# A helical minibinder on the loops of QueE

The surface covered by this 84-residue minibinder lay on 7-carboxy-7-deazaguanine synthase (QueE) from Hyperthermus butylicus. It consisted mainly of loops and helical segments, mixing nonpolar side chains, charged groups and exposed backbone. Every structure and outcome described here was computed, not measured.

Target sequence: MSRSARRKTSALNTVLRVVEVFASIQGEGPFTGTYSVFVRLAGCNLRCPFCDTRYAWSLEAGKPLGVEELVEEIARYEPSLVVITGGEPLLQRHPLNSLVEGLESLGLRVQLETNGILPAPARDEQLWRVYHVVSPKDVPVRVPGAKLHPSWVDYARATGRAWFKFLVANEQHVREVAEYVAKLGIPRSRVYIMPLTPEKLDMKELLELHSRIASLAVKWRLNFSPRLHLLVQLP

Starting binder sequence: SPEDVIREIDETLAKVWELTAKALEAARRGNLEEAARYLREALELMRKAAELARRIGHEELEREIREWIELIERLIEIIREQRE

Backbone model:
Amino acid sequence: MSRSARRKTSALNTVLRVVEVFASIQGEGPFTGTYSVFVRLAGCNLRCPFCDTRYAWSLEAGKPLGVEELVEEIARYEPSLVVITGGEPLLQRHPLNSLVEGLESLGLRVQLETNGILPAPARDEQLWRVYHVVSPKDVPVRVPGAKLHPSWVDYARATGRAWFKFLVANEQHVREVAEYVAKLGIPRSRVYIMPLTPEKLDMKELLELHSRIASLAVKWRLNFSPRLHLLVQLP
Amino acid sequence: SPEDVIREIDETLAKVWELTAKALEAARRGNLEEAARYLREALELMRKAAELARRIGHEELEREIREWIELIERLIEIIREQRE
Repeated sequence: MSRSARRKTSALNTVLRVVEVFASIQGEGPFTGTYSVFVRLAGCNLRCPFCDTRYAWSLEAGKPLGVEELVEEIARYEPSLVVITGGEPLLQRHPLNSLVEGLESLGLRVQLETNGILPAPARDEQLWRVYHVVSPKDVPVRVPGAKLHPSWVDYARATGRAWFKFLVANEQHVREVAEYVAKLGIPRSRVYIMPLTPEKLDMKELLELHSRIASLAVKWRLNFSPRLHLLVQLP
Repeated sequence: SPEDVIREIDETLAKVWELTAKALEAARRGNLEEAARYLREALELMRKAAELARRIGHEELEREIREWIELIERLIEIIREQRE
């Protein structure tokens, strides 16, 4: 194998298709409020009707970027948290593990966002040690093709590093989520309900929806997630 | 009925992603030929789903499935390039 051919093969193992990298605040889930760098990976195995990042659905939406270069770019932001999101980041699982290794070697804390269709990390993966926010799409509004992989519940129990987040619009949705997580044995302490925000809400309507869903979270003894970045008008 | 066909498509899509998961695990373990075999099976199922969507005239679903066909084809190319 020529030196040029070896370089090509190595680059495929260390290259990610990246849509965007930017600094903002983590607006959702257990790390809400944290100064974060977001890394949006291309490609998704779902077409959720309520997705607000449809531009990341195609693998071709991402530019090829070397993992080492990406680690350096991320580090320059001096983030308190690196949020890996997408599309569905686990479609690029192999180079994603390399990215996580690089970020952890610099002491950077990492959180992955996933729809949970692909399996939870294995113990020998770098992804085993990062935090995960899993957003199943088979309840309350079923998205075609969605099916939470059962390994995520086992992973959450074994490590304490996974939480489950559900978009809800009303109490019927919350009831369906409560039944779903009870059936799967997901403890309430690991469950977040979050407002399903239509694209056309003004700020007053957005606040009213947050208030309603927060009240339902208290009623049903579930954690509440805001969409804080929308409330404060950040990306 | 169109609803029965959509349900069949939904089940087929879930199976496609299960096969994709097996392929990614096989590739992680260095079993690139096995990974390619899982992806080819996923591709065949996805083509069936596309035909089902076309038959009921569900244009948006058919378009989404064709995008996923391209995704799976790209994954197969990535696996092939790794084997060199």

On the binder's first helix, Leu13, Trp17, Ala21 and Leu24 packed against target loops, while Asp10 and Arg28 formed salt bridges with target Arg142 and Asp124, respectively. The third helix covered target Cys44 to Arg47, Leu59 and Leu91.

## Round 1: W68Y and L71F

According to the structural model, W68Y with L71F greatly decreased binding. In the third helix, Trp68 had packed against target Asn45, Leu46 and Arg47 and hydrogen-bonded to the Cys44 backbone. The smaller tyrosine packed and bonded only with Asn45. Binder Phe71 kept the leucine's partners, target Leu59 and Leu91, but its bulk may have disturbed the seating of the helix. The starting design was retained.

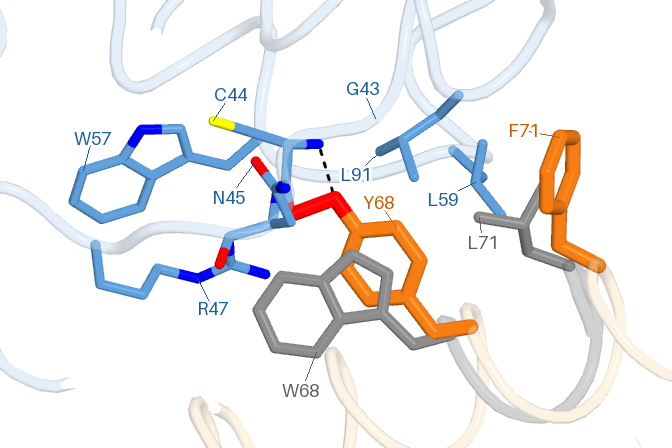
W68Y and L71F, with the old binder laid onto the new pose, old side chains in gray, new ones in orange, and target residues including Asn45, Leu59 and Leu91 in blue. Here and below, any dashes link polar atoms that lie close in one sampled model; the discussion ignores those that don't recur across predictions.

## Round 2: T20L and W68Y

Owing to T20L and W68Y, the complex was predicted to strengthen. In the first helix, Thr20 had only grazed target Leu91, whereas leucine made a nonpolar contact with target Leu118. This time Tyr68 preserved the packing against target Asn45, Leu46 and Arg47 and hydrogen-bonded to the Arg47 backbone, which cast suspicion on Phe71 in round 1. Both mutations entered the best design so far.

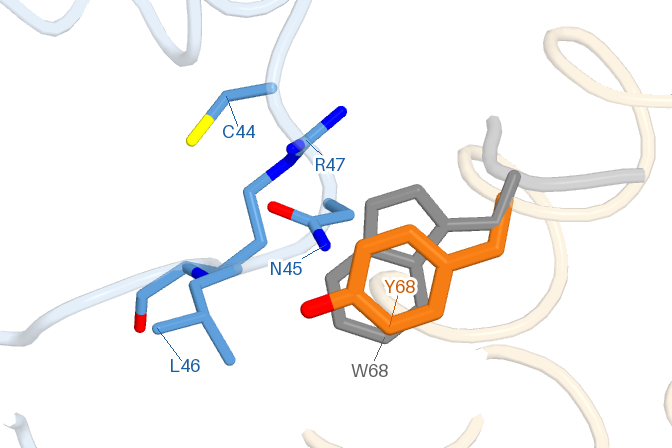
W68Y beside target Cys44, Asn45, Leu46 and Arg47.

## Round 3: L20T and A21V

Our model estimated that L20T with A21V sharply diminished binding. Binder position 20 lost target Leu118, while Val21 reached that residue as well as the alanine's partner, Pro119. Binder Arg28 also stopped packing against target Glu125. A branched valine may have been too large for a close approach, though its effect was not isolated. Neither mutation was kept.

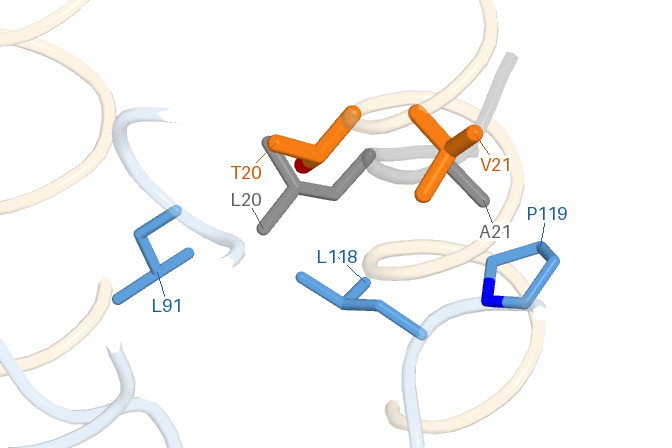
A21V and L20T near target Leu91, Leu118 and Pro119.

## Round 4: L13M and L20T

In the structural model, L13M with L20T decreased binding slightly. Binder Leu13 had rested on target Pro144 and Gly145, but the more flexible methionine only brushed Gly145. Thr20 again gave up target Leu118. The mildness of this loss suggested that valine had caused much of the damage in round 3. The round 2 design stood.

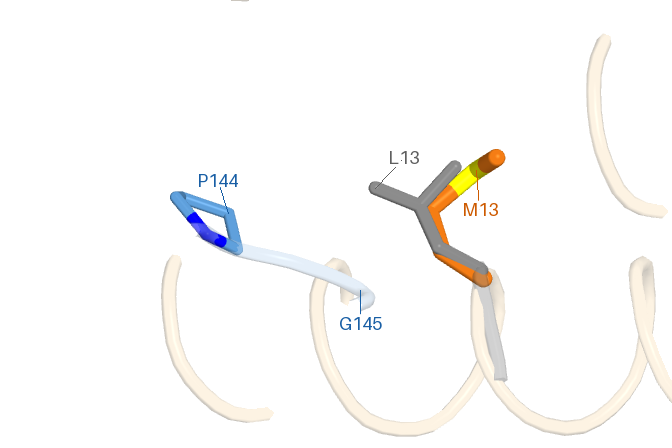
L13M beside target Pro144 and Gly145.

## Round 5: E67D

With E67D, the complex was predicted to remain about as stable as before. Although one methylene shorter, aspartate in the third helix preserved both the packing and the salt bridge with target Arg47. Charge therefore seemed to matter more here than reach. The mutation was not adopted.

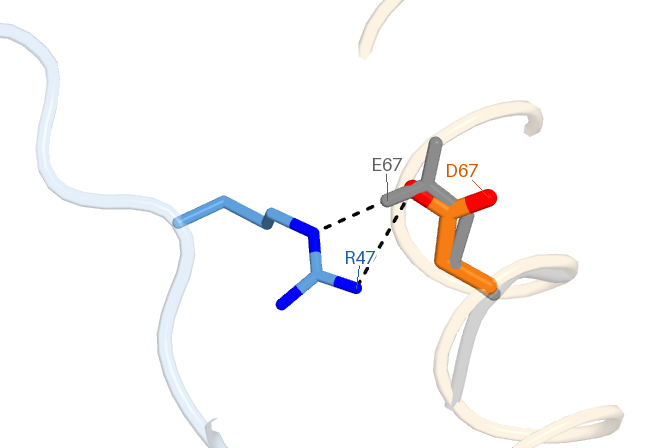
E67D beside target Arg47.

## Round 6: L20T and E81L

Our model estimated that L20T with E81L boosted binding slightly. Near the end of the third helix, Glu81 had lacked a steady partner, while leucine met target Leu12. Binder Arg29 also gained a salt bridge with target Asp124. These additions may have outweighed the loss of target Leu118 from binder position 20. The variant became the best design so far.

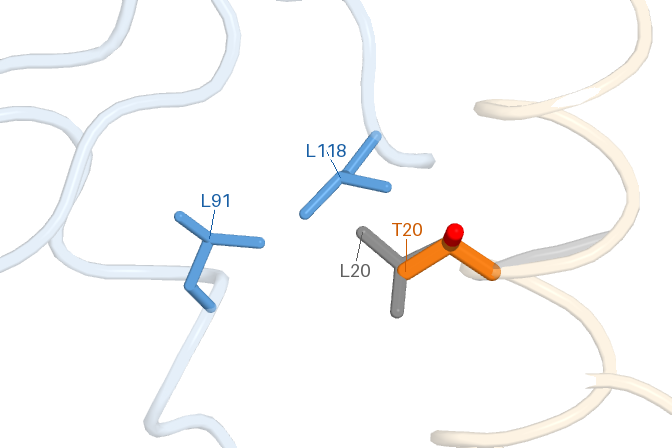
L20T near target Leu91 and Leu118.

## Round 7: W17F and L81E

According to the structural model, W17F with L81E greatly decreased binding. Binder Trp17 had packed against target Asn45 and Ile117 and hydrogen-bonded to the Asn45 backbone. Phenylalanine added contacts with target Leu46 and Gly145, but its ring had no hydrogen-bond donor. Glu81 meanwhile let go of target Leu12. The new packing apparently could not make up for these losses, and both mutations were discarded.

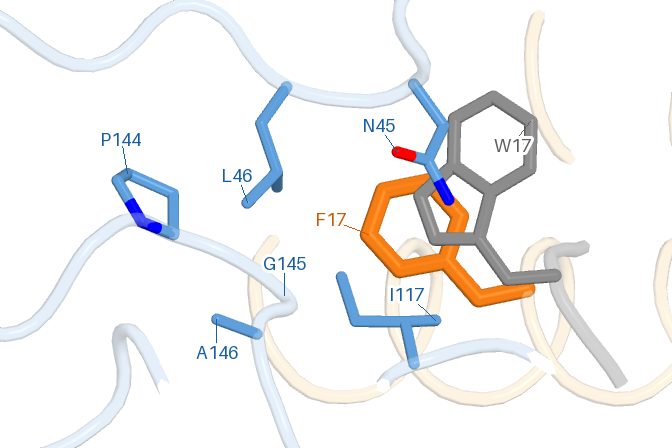
W17F among target Asn45, Leu46, Ile117 and Gly145.

## Round 8: L13F and L81E

After L13F and L81E, the modelled complex held about as well as before. Binder Phe13 covered target Pro144 and Gly145 as leucine had, and Glu81 again lost target Leu12. Unless phenylalanine concealed a large penalty, L81E cost little, pointing to W17F as the main liability in round 7. The round 6 design remained in place.

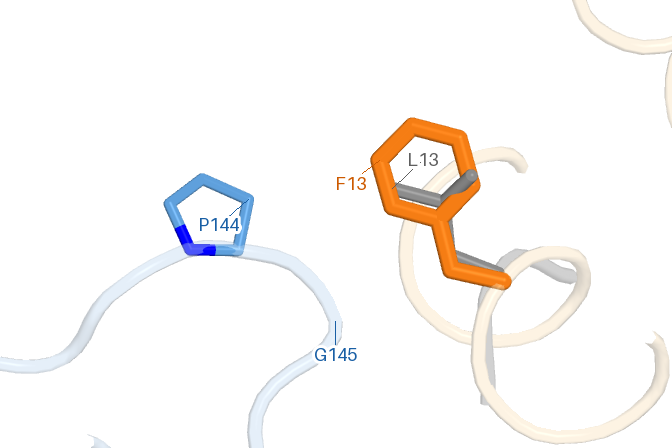
L13F beside target Pro144 and Gly145.

## Round 9: L81E and Q82L

Our model estimated that L81E with Q82L strongly diminished binding. Binder Gln82 had skimmed target Leu12 and Asn13. Leucine there took over the packing on Leu12, while Glu81 only grazed target Lys8, and binder Arg29 lost its salt bridge with target Asp124. These modest changes did not explain so large a decline. The pair was dropped.

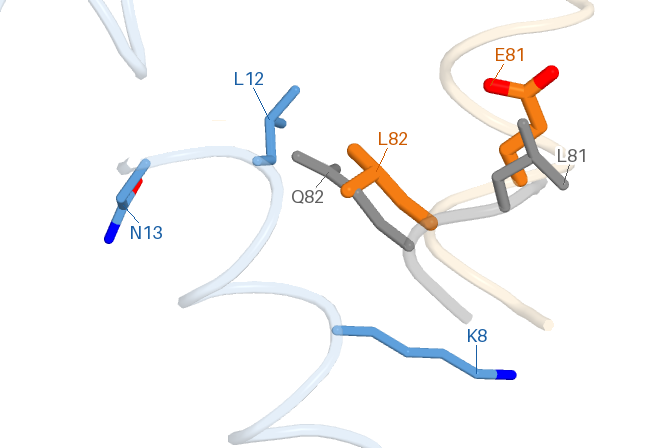
Q82L and L81E near target Lys8, Leu12 and Asn13.

## Round 10: E67W and L81E

The structural model indicated that E67W with L81E greatly decreased binding. Binder Trp67 lay against target Cys44 and Trp57, abandoning the glutamate's packing and salt bridge with target Arg47. Position 81 also lost target Leu12. Since aspartate had been tolerated at position 67, removal of the negative charge was a plausible cause. Neither mutation was carried forward.

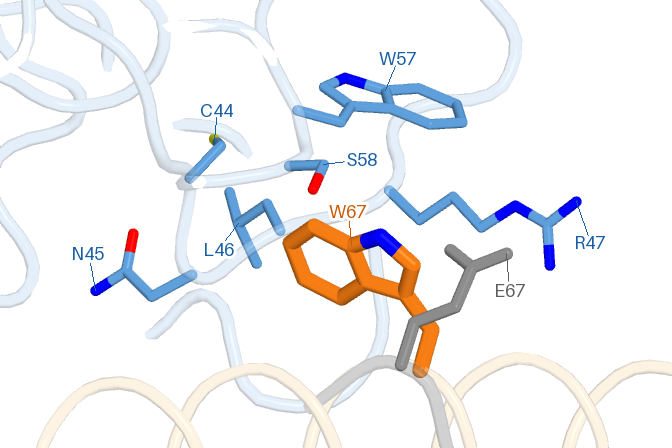
E67W near target Cys44, Arg47 and Trp57.

## Round 11: A27E, A36E and E64Q

Owing to A27E, A36E and E64Q, the complex was predicted to strengthen slightly. Glu27 in the first helix reached target His94, where alanine had made no steady contact. Position 36 in the second helix stayed out of the interface, and Gln64 in the third packed against target Arg47 as glutamate had. Binder Leu61 also gained target Pro144. No single mutation could be credited, and all three joined the best design so far.

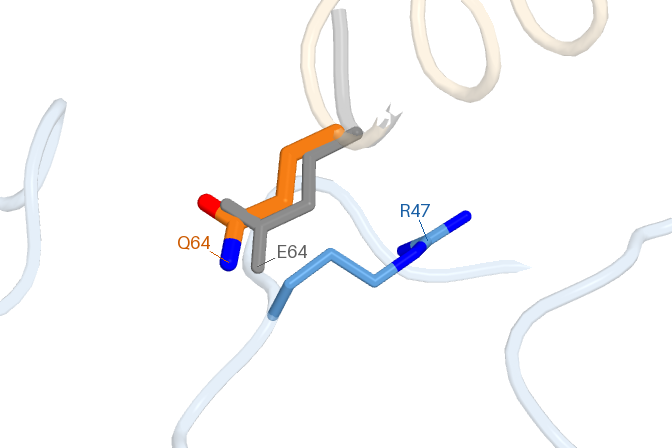
E64Q beside target Arg47.

## Round 12: W17F, T20W and R29E

Our model estimated that W17F, T20W and R29E together severely diminished binding. Binder Phe17 retained target Asn45 and Ile117, Trp20 replaced a glancing contact with packing against target Leu91 and Leu118, and position 29 had no steady partner before or after. The binder shifted, however, separating its Asp10 from target Arg142 and its Leu13 from target Gly145. A smaller ring at 17 and a bulky one at 20 may have reseated the first helix. The variant was set aside.

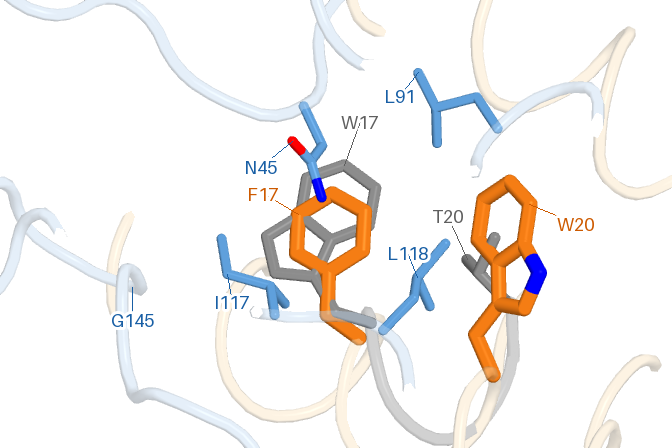
W17F and T20W near target Asn45, Leu91, Ile117 and Leu118.

## Round 13: R28H and Y68W

According to the structural model, R28H with Y68W left binding essentially unaffected. Binder His28 exchanged the arginine's salt bridge with target Asp124 for a hydrogen bond to target His94 and packing against Asn97, while keeping Glu125. Binder Trp68 covered the same residues as tyrosine, with its backbone partner switching from target Arg47 to Cys44. Gains and losses appeared to balance, and the round 11 design stayed.

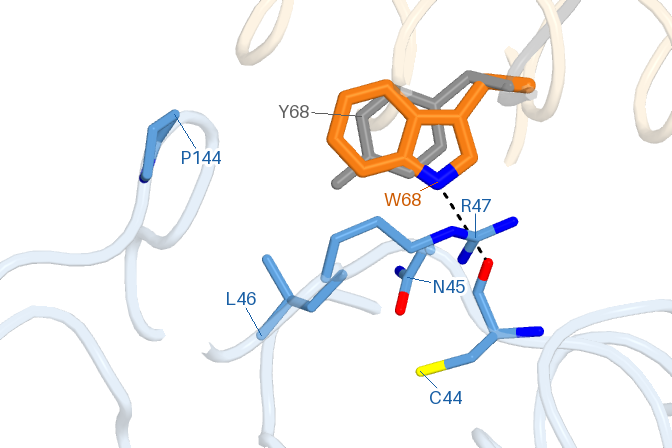
Y68W beside target Cys44, Asn45, Leu46 and Arg47.

## Round 14: T20V, L39Q and L81E

With T20V, L39Q and L81E, the predicted strength of the complex stayed about the same. Binder Val20, similar in shape to threonine, likewise only brushed target Leu91. Positions 39 and 81 had no steady partners before or after, since Leu81 no longer held target Leu12 in the round 11 design. This marginal involvement probably accounted for the tolerance. None of the mutations was kept.

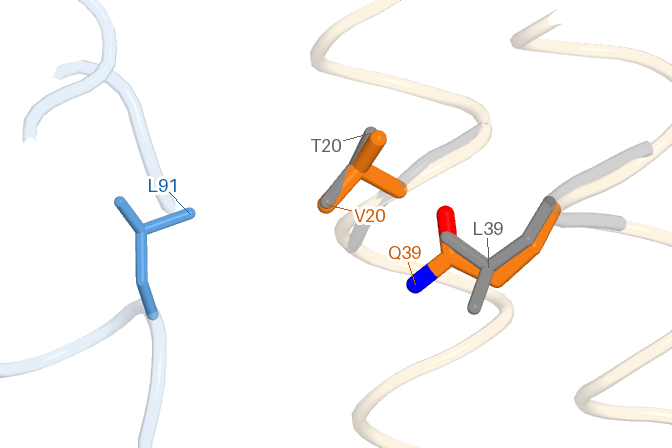
T20V and L39Q, shown with target Leu91.

## What this surface asked of a binder

The best design overall came from round 11 and carried A27E, A36E, E64Q, W68Y and E81L. Its predicted binding was far better than that of the start, and its interface was modelled with confidence.

Final binder sequence: SPEDVIREIDETLAKVWELTAKALEAERRGNLEEAERYLREALELMRKAAELARRIGHEELERQIREYIELIERLIEIIRLQRE

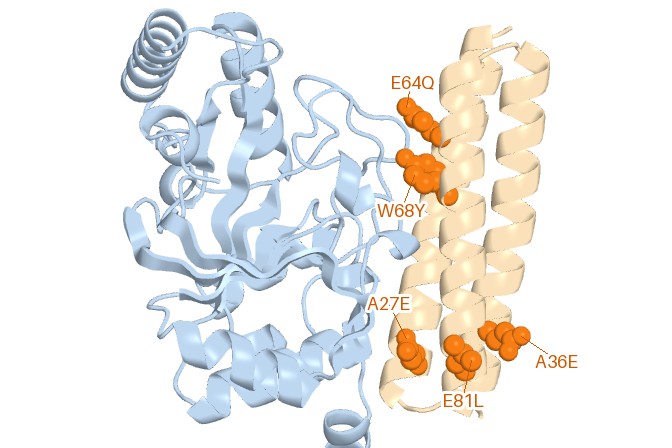
The whole final complex, with the target in pale blue, the binder in pale orange and the side chains that differ from the start as orange spheres.

Along the binder's first helix, the predictions favored a closely fitted nonpolar face: leucine or phenylalanine at 13 over target Pro144 and Gly145, tryptophan at 17 against target Asn45 and Ile117, and a small alanine at 21 against target Pro119. Binder Leu24 extended this face, and Asp10, Glu27 and Arg28 flanked it with charged side chains.

Along the third helix, they favored an acid at 67 for target Arg47, tyrosine or tryptophan at 68 to cover that loop and bond to its backbone, and leucine at 71 against target Leu59 and Leu91. Leucine at 81 seemed at most a minor aid.

The changes to avoid, by these predictions, were phenylalanine at 17 or 71, tryptophan at 20 or 67, valine at 21 and leucine at 82, although each was tested only alongside other mutations. Several of them added target partners while modelled binding fell, so preserving fit and polar pairing appeared more useful than simply touching more of the surface.